User: What chemical problem does this site on DinB, the damage-inducible protein from an Acidobacteriota bacterium, pose for a binder?

Target sequence: MPLADAIIAELEREGKSTARILERVPREKFAWKPHEKSMSLGQLAWHIANLPSAALRMLRDGRVEVGKARPAANPDETQDLVEVFHRNLETLKSALLETSDAALMERFSFTRDGEPLTSFPKLGMLRTVLLNHSYHHRGQLTVYLRLLDIPVPAMYGRSADESAFDR

Starting minibinder: SDEEEKAFYSWLIAQMPTLHQSFVMEVVYKVEEGKYDEKDVEKEFKDQKKQYKRLISKTDDEDEIEQLNDLIKLLKKSKKLVLKYMNQ

Computed backbone of the complex, before any changes:
Amino acid sequence: MPLADAIIAELEREGKSTARILERVPREKFAWKPHEKSMSLGQLAWHIANLPSAALRMLRDGRVEVGKARPAANPDETQDLVEVFHRNLETLKSALLETSDAALMERFSFTRDGEPLTSFPKLGMLRTVLLNHSYHHRGQLTVYLRLLDIPVPAMYGRSADESAFDR
Amino acid sequence: SDEEEKAFYSWLIAQMPTLHQSFVMEVVYKVEEGKYDEKDVEKEFKDQKKQYKRLISKTDDEDEIEQLNDLIKLLKKSKKLVLKYMNQ
């Protein structure tokens, strides 16, 4: 069984949860920040929505220059947040369907001035830069929603607003 | 800036336990494909140790240094397991 199949299954399962919380993000609150040093709600939500697109570029390129690794976080007011997330996710899943075990074991590098700082398998890049990173920011987003008095969907279990069985 | 570079290295160091597992998986995969013999395994583990040592030189944080030293110890154990697997 291809290694990519397990990643695709995780993306499908976790993608449903991520879409549910992104659906709760009100466009009129995109500029709101919990603190002056924090990302705004819109920046955080669009960062999450664009992580699959950034991961796909890293998968294809096999490298990224430090300081240019961040996906765009600025809201794109010409597009719907949830639709963009679904499109980015499906594009990544389609690419992974065509990605061999050998390709996942090829090295990804962070570079500085064109020189590798560190190298590790693309499989490790997907786990750290995409999957773990998405869950981190999704957790932050639940706190943003709570602070804005927006109902928080169940994630890995119930929330104060939603039972795990009411999904 | 120096603060941004330090933050990047701290983040990267925090990922190393997870990336260690992917490194071992890569080595096992290439052994199974017939691409690595024992000399290749020895070289790859030596090169990985160099990466951890390089990261040690990028931090003054005692907890980060201890983590990286623990990963260097884990490399020895991981290598022994791979070599044992190859000789079965």
């Amino acid at each position: 069984m291809p290694l990519a199949d397990a990643i695709i299954a995780e993306l499908e399962r976790e993608g449903k949860s991520t879409a549910r919380i992104l659906e709760r993000v009100p466009r009129e609150k995109f500029a709101w920040k919990p603190h002056e040093k924090s990302m705004s709600l819109g920046q955080l939500a669009w960062h999450i929505a664009n992580l699959p697109s950034a991961a796909l570029r890293m998968l294809r390129d096999g490298r990224v220059e430090v300081g240019k690794a961040r996906p765009a976080a600025n809201p794109d007011e010409t597009q719907d947040l949830v639709e963009v997330f679904h499109r980015n996710l499906e594009t990544l899943k389609s690419a992974l369907l065509e990605t061999s075990d050998a390709a996942l074991m090829e090295r990804f590098s962070f570079t500085r001035d064109g020189e590798p700082l560190t190298s590790f398998p693309k499989l490790g890049m997907l786990r750290t830069v995409l999957l773990n990173h998405s869950y981190h920011h999704r957790g932050q987003l639940t706190v943003y929603l709570r602070l804005l008095d927006i109902p928080v969907p169940a994630m890995y279990g119930r929330s104060a607003d939603e039972s795990a069985f009411d999904r | 800036s120096d603060e941004e570079e330090k933050a990047f290295y701290s983040w990267l160091i925090a990922q190393m336990p997870t990336l260690h597992q992917s490194f071992v998986m890569e080595v096992v995969y290439k052994v199974e494909e017939g691409k690595y013999d024992e000399k290749d395994v020895e070289k790859e583990f030596k090169d990985q140790k160099k990466q951890y040592k390089r990261l040690i030189s990028k931090t003054d944080d005692e907890d980060e240094i201890e983590q990286l030293n623990d990963l260097i110890k884990l490399l020895k154990k991981s290598k022994k397991l791979v070599l044992k697997y190859m000789n079965q």

Reply: The binder must cover greasy side chains while accommodating flanking charges and exposed strand backbone. Its first helix lies across target F110, F120 and T128, and its glutamates meet target R107 and R112. V66 and all residues numbered above 100 are the target's; swaps are always in the binder. Every structure and outcome here comes from prediction, not measurement. The best design so far is the reference.

User: Binder E26, in helix 1, touches target M105 and P121 and forms a salt bridge with R107. What does E26→Q do?

Reply: It underperforms the start by a wide margin in silico, with no reliable placement on the target. The lost charge pair may matter in this sequence.

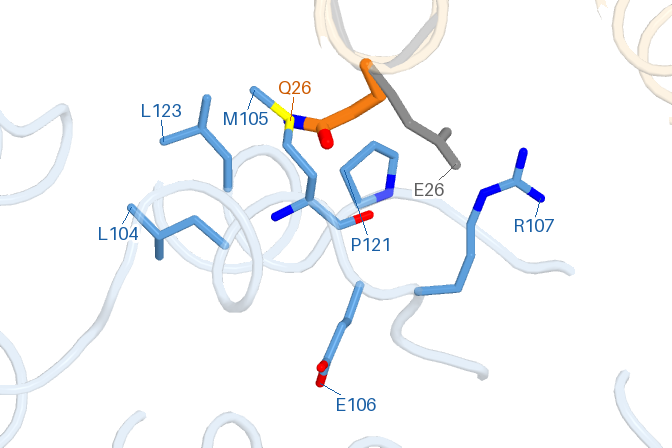
E26→Q laid onto the starting pose near target M105, R107 and P121, with the old side chain gray, the new one orange and target residues blue. In every panel, a dashed line is a polar contact in that particular model; some don't hold up in repeat predictions, and the text doesn't count them.

User: And E26→Q together with S78→D and L81→K, two helix 3 positions that have no lasting contact with the target?

Reply: This variant outperforms the start in silico and becomes the reference. Q26 hydrogen-bonds to the M105 backbone and touches P121, while binder Y9 and R54 reach target L117. Since Q26 alone fares badly, one or both helix 3 swaps make the difference, though neither meets the target and the contacts don't explain how.

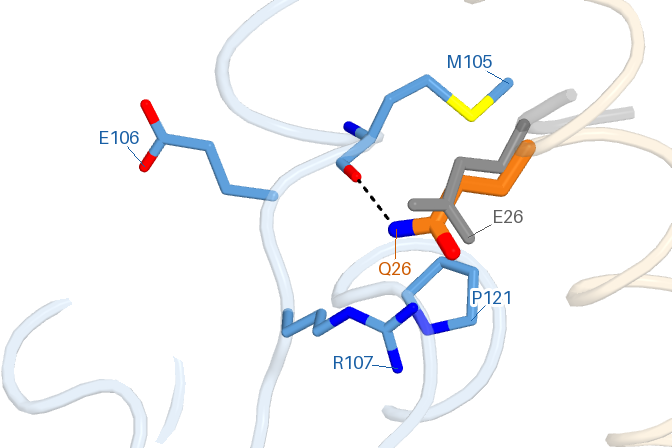
E26→Q beside target M105, R107 and P121.

User: What about Y9→L with Q51→E? Y9 rests on target L117, and Q51, in helix 2, touches T118 and hydrogen-bonds to the S119 backbone.

Reply: The pair underperforms in silico. E51 keeps the backbone bond and adds one to T118, but L9 loses the target and binder R54 stops packing against L117. Thinner cover on L117 may be the cost, though the new charge could also contribute.

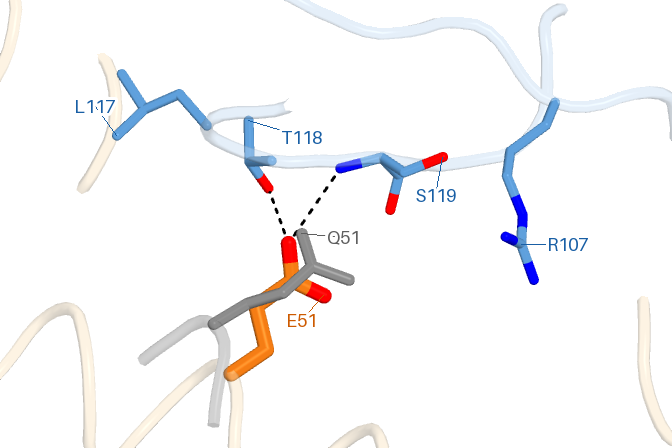
Q51→E beside target L117, T118 and S119.

User: Binder L19 nestles among target F120, G124 and T128, and K58 grazes L117. How do L19→Y and K58→P fare?

Reply: They underperform severely in silico, leaving the binding mode uncertain. Tyrosine may crowd the leucine's niche, proline may disturb helix 2, or both.

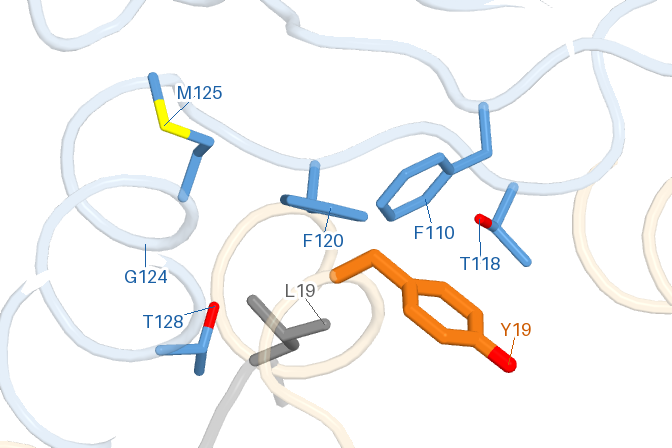
L19→Y laid onto the reference pose near target F120, G124 and T128.

User: Take A7→Q, L12→F and Q51→L. A7 is clear of the target, L12 leans on F110, and Q51 bonds to the S119 backbone.

Reply: In silico, this variant underperforms badly. Q7 stays clear, F12 meets T118 and F120 instead of F110, and binder Y9 leaves L117. L51, whose side chain cannot hydrogen-bond, loses the strand. Either the bulk at 12 or the missing bond could be responsible.

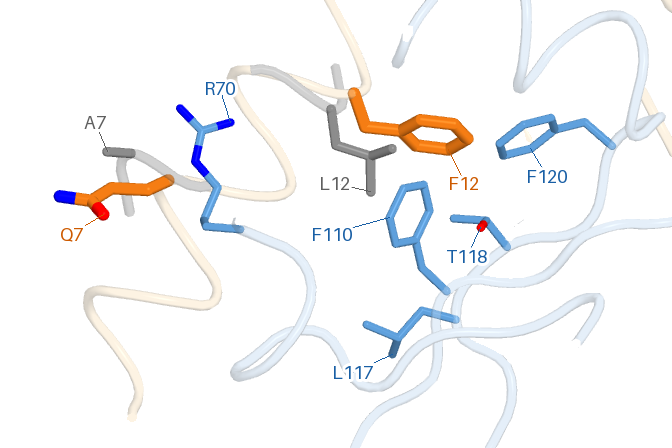
L12→F and A7→Q, with target F110, T118 and F120.

User: Binder K30, in helix 1, makes no regular contact. What happens with K30→Y?

Reply: It outperforms the reference in silico and is carried forward. Y30 only brushes target M105 and E106. Elsewhere, binder Y9 gains a hydrogen bond to R112, while R54 stops packing against L117. The ring may help cover the site's edge, but such light contact is an incomplete explanation.

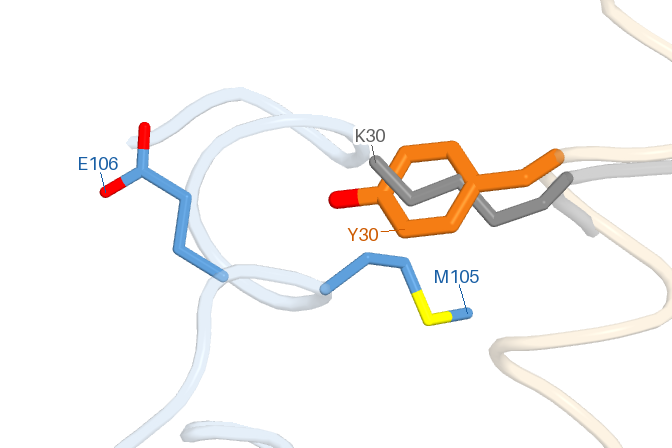
K30→Y beside target M105 and E106.

User: And S22→L with R54→Y? S22 touches target P121, and R54 hydrogen-bonds to the L117 backbone.

Reply: Together they underperform in silico. L22 still meets P121, and Y54 lies against L117 without the backbone bond. Binder W11 and L55 gain contacts, but T18 leaves target T128 and Q51 loses a hydrogen bond to T118. Trading polar bonds for packing may be unhelpful here, though neither swap is isolated.

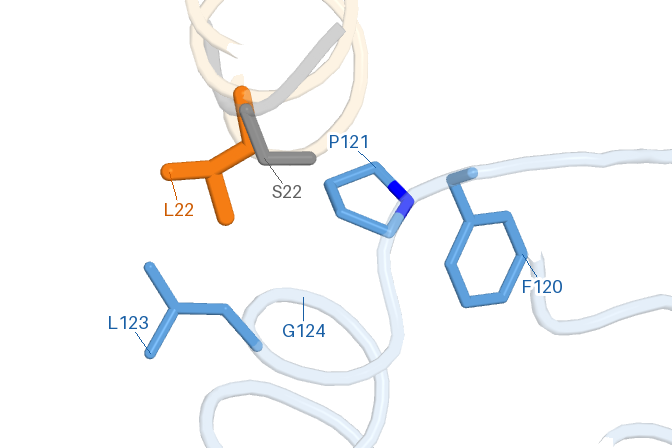
S22→L near target F120, P121 and G124.

User: Binder Q26 bonds to the M105 backbone, and E44, in helix 2, pairs with target R107. What of Q26→N with E44→A?

Reply: The variant underperforms heavily in silico, and no dependable pose emerges. The shorter asparagine may not reach the backbone, and alanine removes the remaining salt bridge to R107.

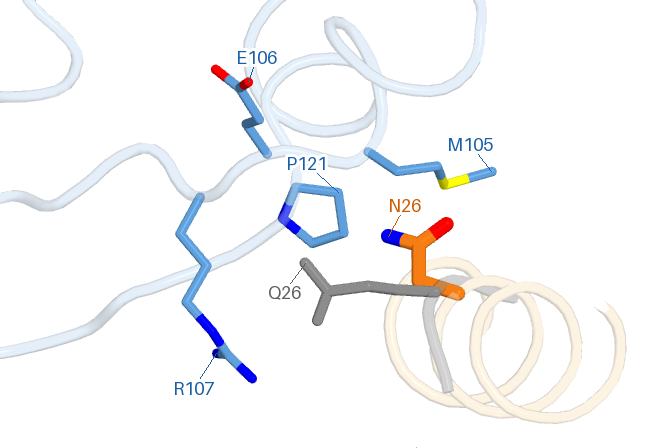
Q26→N laid onto the reference pose near target M105, R107 and P121.

User: What about L12→Y and Y36→F? L12 sits against target F110 and T118, and Y36, in a loop, skims R107.

Reply: These underperform by a large margin in silico, and the binder shifts. Y12 meets T118 and F120, F36 is off the target, and binder Y9 loses both R112 and L117. Both aromatics tried at 12 miss F110, suggesting that leucine fits better, although both come with other swaps.

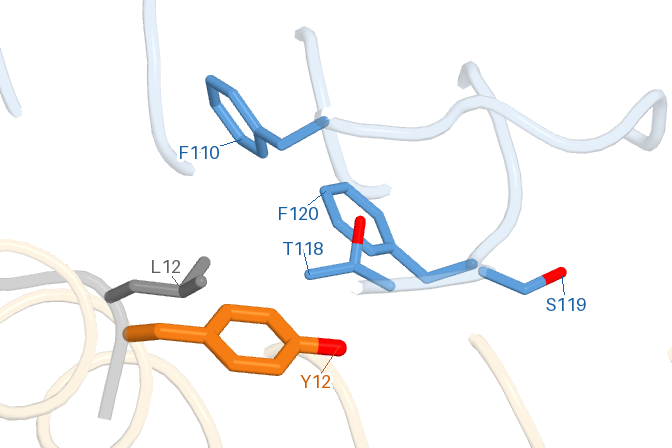
L12→Y among target F110, T118 and F120.

User: Consider Q15→Y, Y29→F and E44→D. Q15 touches target T128, Y29 covers D101, A102 and M105, and E44 pairs with R107.

Reply: In silico the trio underperforms sharply, without a trustworthy docking position. Added bulk at 15, the missing hydroxyl at 29 and the shorter acid at 44 are all plausible causes.

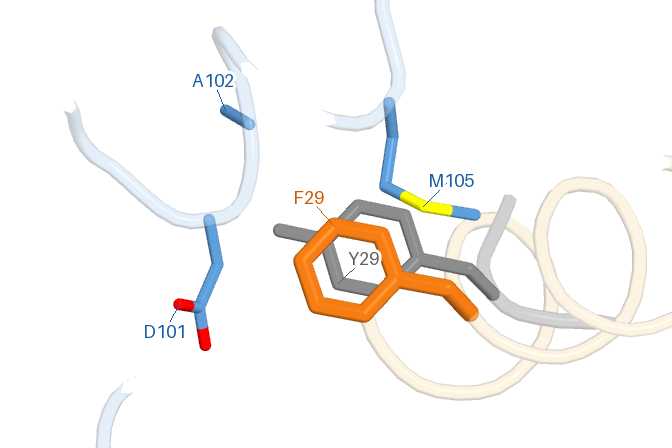
Y29→F beside target D101, A102 and M105.

User: Binder E5 forms a salt bridge with target R112. How does E5→K do?

Reply: It underperforms in silico. K5 still touches R112, but now brings positive charge to positive charge, and binder Y9 loses its hydrogen bond to that arginine. Repulsion replacing attraction is the likely reason.

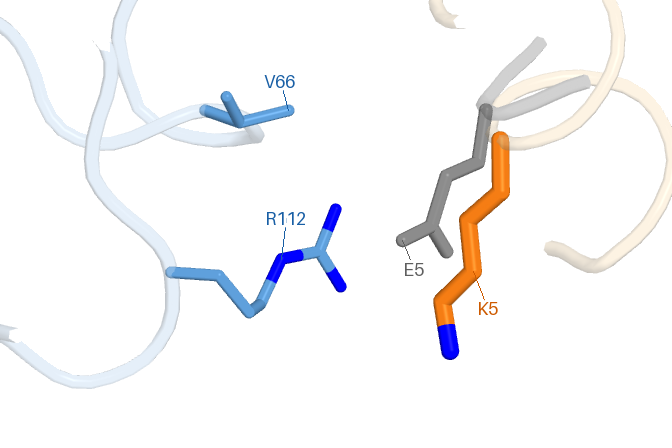
E5→K near target V66 and R112.

User: And S22→I alone, where the serine touches target P121?

Reply: It roughly matches the reference in silico and is not kept. I22 contacts P121, G124 and R127, but binder T18 leaves T128 and Y9 loses its bond to R112. The gains and losses may cancel.

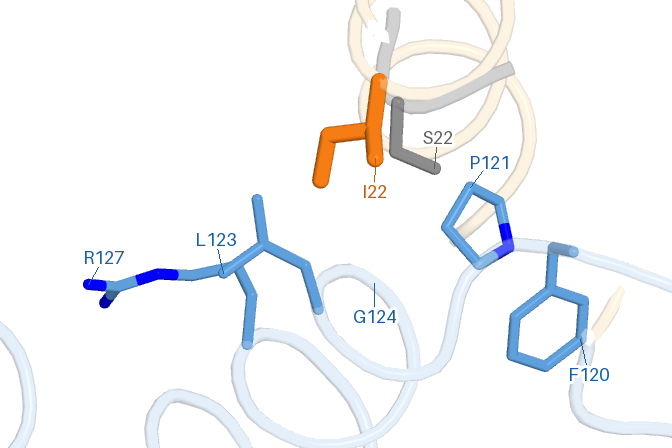
S22→I beside target P121, G124 and R127.

User: Binder K58 sits near the like-charged target R112, and K76, in helix 3, is away from the interface. What do K58→L and K76→P do?

Reply: The variant outperforms in silico and takes over as the reference. L58 settles against target L117, as does binder R54, while P76 stays off the target. Exchanging a repulsive charge for hydrophobic contact plausibly helps, but the proline's share is unknown.

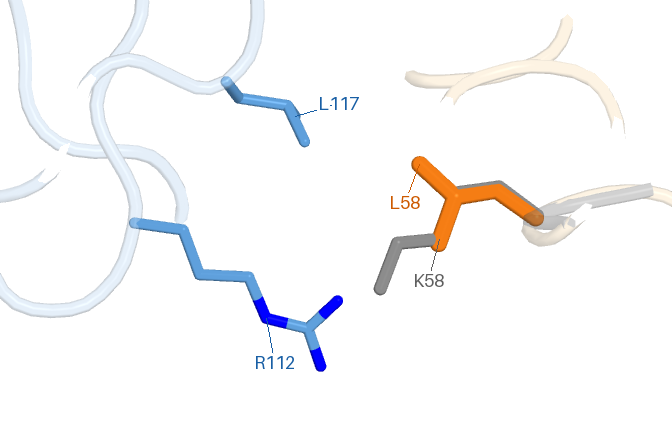
K58→L near target R112 and L117.

User: Binder R54 now lies against target L117 and bonds to its backbone. What about R54→P?

Reply: It comes out about level in silico, so R54 stays. P54 loses the target, but binder L55 reaches L117, and Q26 and Q48 hydrogen-bond to R107. Binder Y30 gives up a bond to the M105 backbone, and Q51 its packing against T118. The rearrangement seems to compensate, suggesting that R54 is dispensable here.

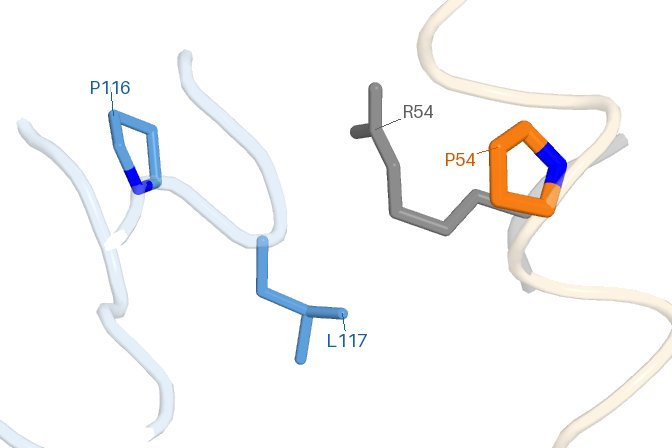
R54→P beside target P116 and L117.

User: Neither binder H20, in helix 1, nor Q48, in helix 2, holds a contact in the reference. How do H20→Q and Q48→W fare?

Reply: They outperform it in silico and are both kept. W48 lies against target F120, while Q20 remains off the target. Binder M25 gains L123 and L55 gains T118, though Q51 loses its hydrogen bond to T118. Burying more of F120 under a broad ring is the likeliest benefit, but W48 is not tested alone.

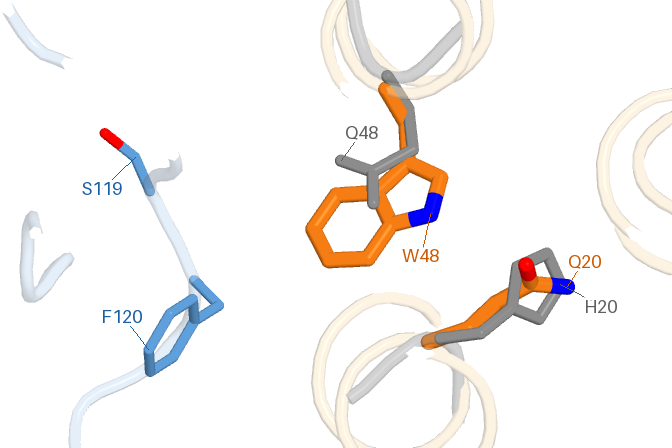
Q48→W and H20→Q, with target S119 and F120.

User: Which design is best overall?

Reply: That variant, which carries H20→Q, E26→Q, K30→Y, Q48→W, K58→L, K76→P, S78→D and L81→K. It far outperforms the start in silico, with a confidently predicted interface.

Final sequence: SDEEEKAFYSWLIAQMPTLQQSFVMQVVYYVEEGKYDEKDVEKEFKDWKKQYKRLISLTDDEDEIEQLNDLIKLLPKDKKKVLKYMNQ

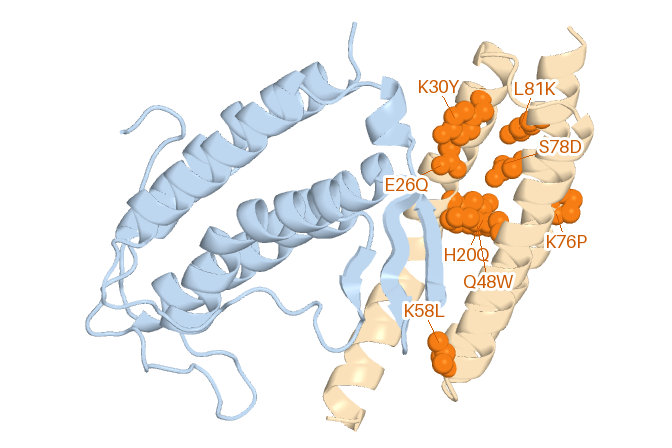
The final complex, with the target pale blue, the binder pale orange and side chains that differ from the start as orange spheres.

User: So what does this target want from a binder?

Reply: The predictions favor a hydrophobic face on helix 1: binder F8, W11 and L12 around target F110, L19 against F120, G124 and T128, and Y29 over A102 and M105. Helix 2 extends that cover with a large aromatic at 48 against F120 and leucine at 58 against L117.

Around this core, they favor acids at binder 5 and 44 facing target R112 and R107, tyrosine at 9 between L117 and R112, and glutamines at 26 and 51 bonding to the M105 and S119 backbone. Q26 is favored only with the helix 3 swaps present. Binder 22 tolerates isoleucine and 54 tolerates proline, without gain.

The clearest thing to avoid is positive charge at binder 5, beside target R112. Aromatics at 12, 15 or 19 and shorter side chains at 26 or 44 also look unfavorable, though that evidence comes only from combined swaps.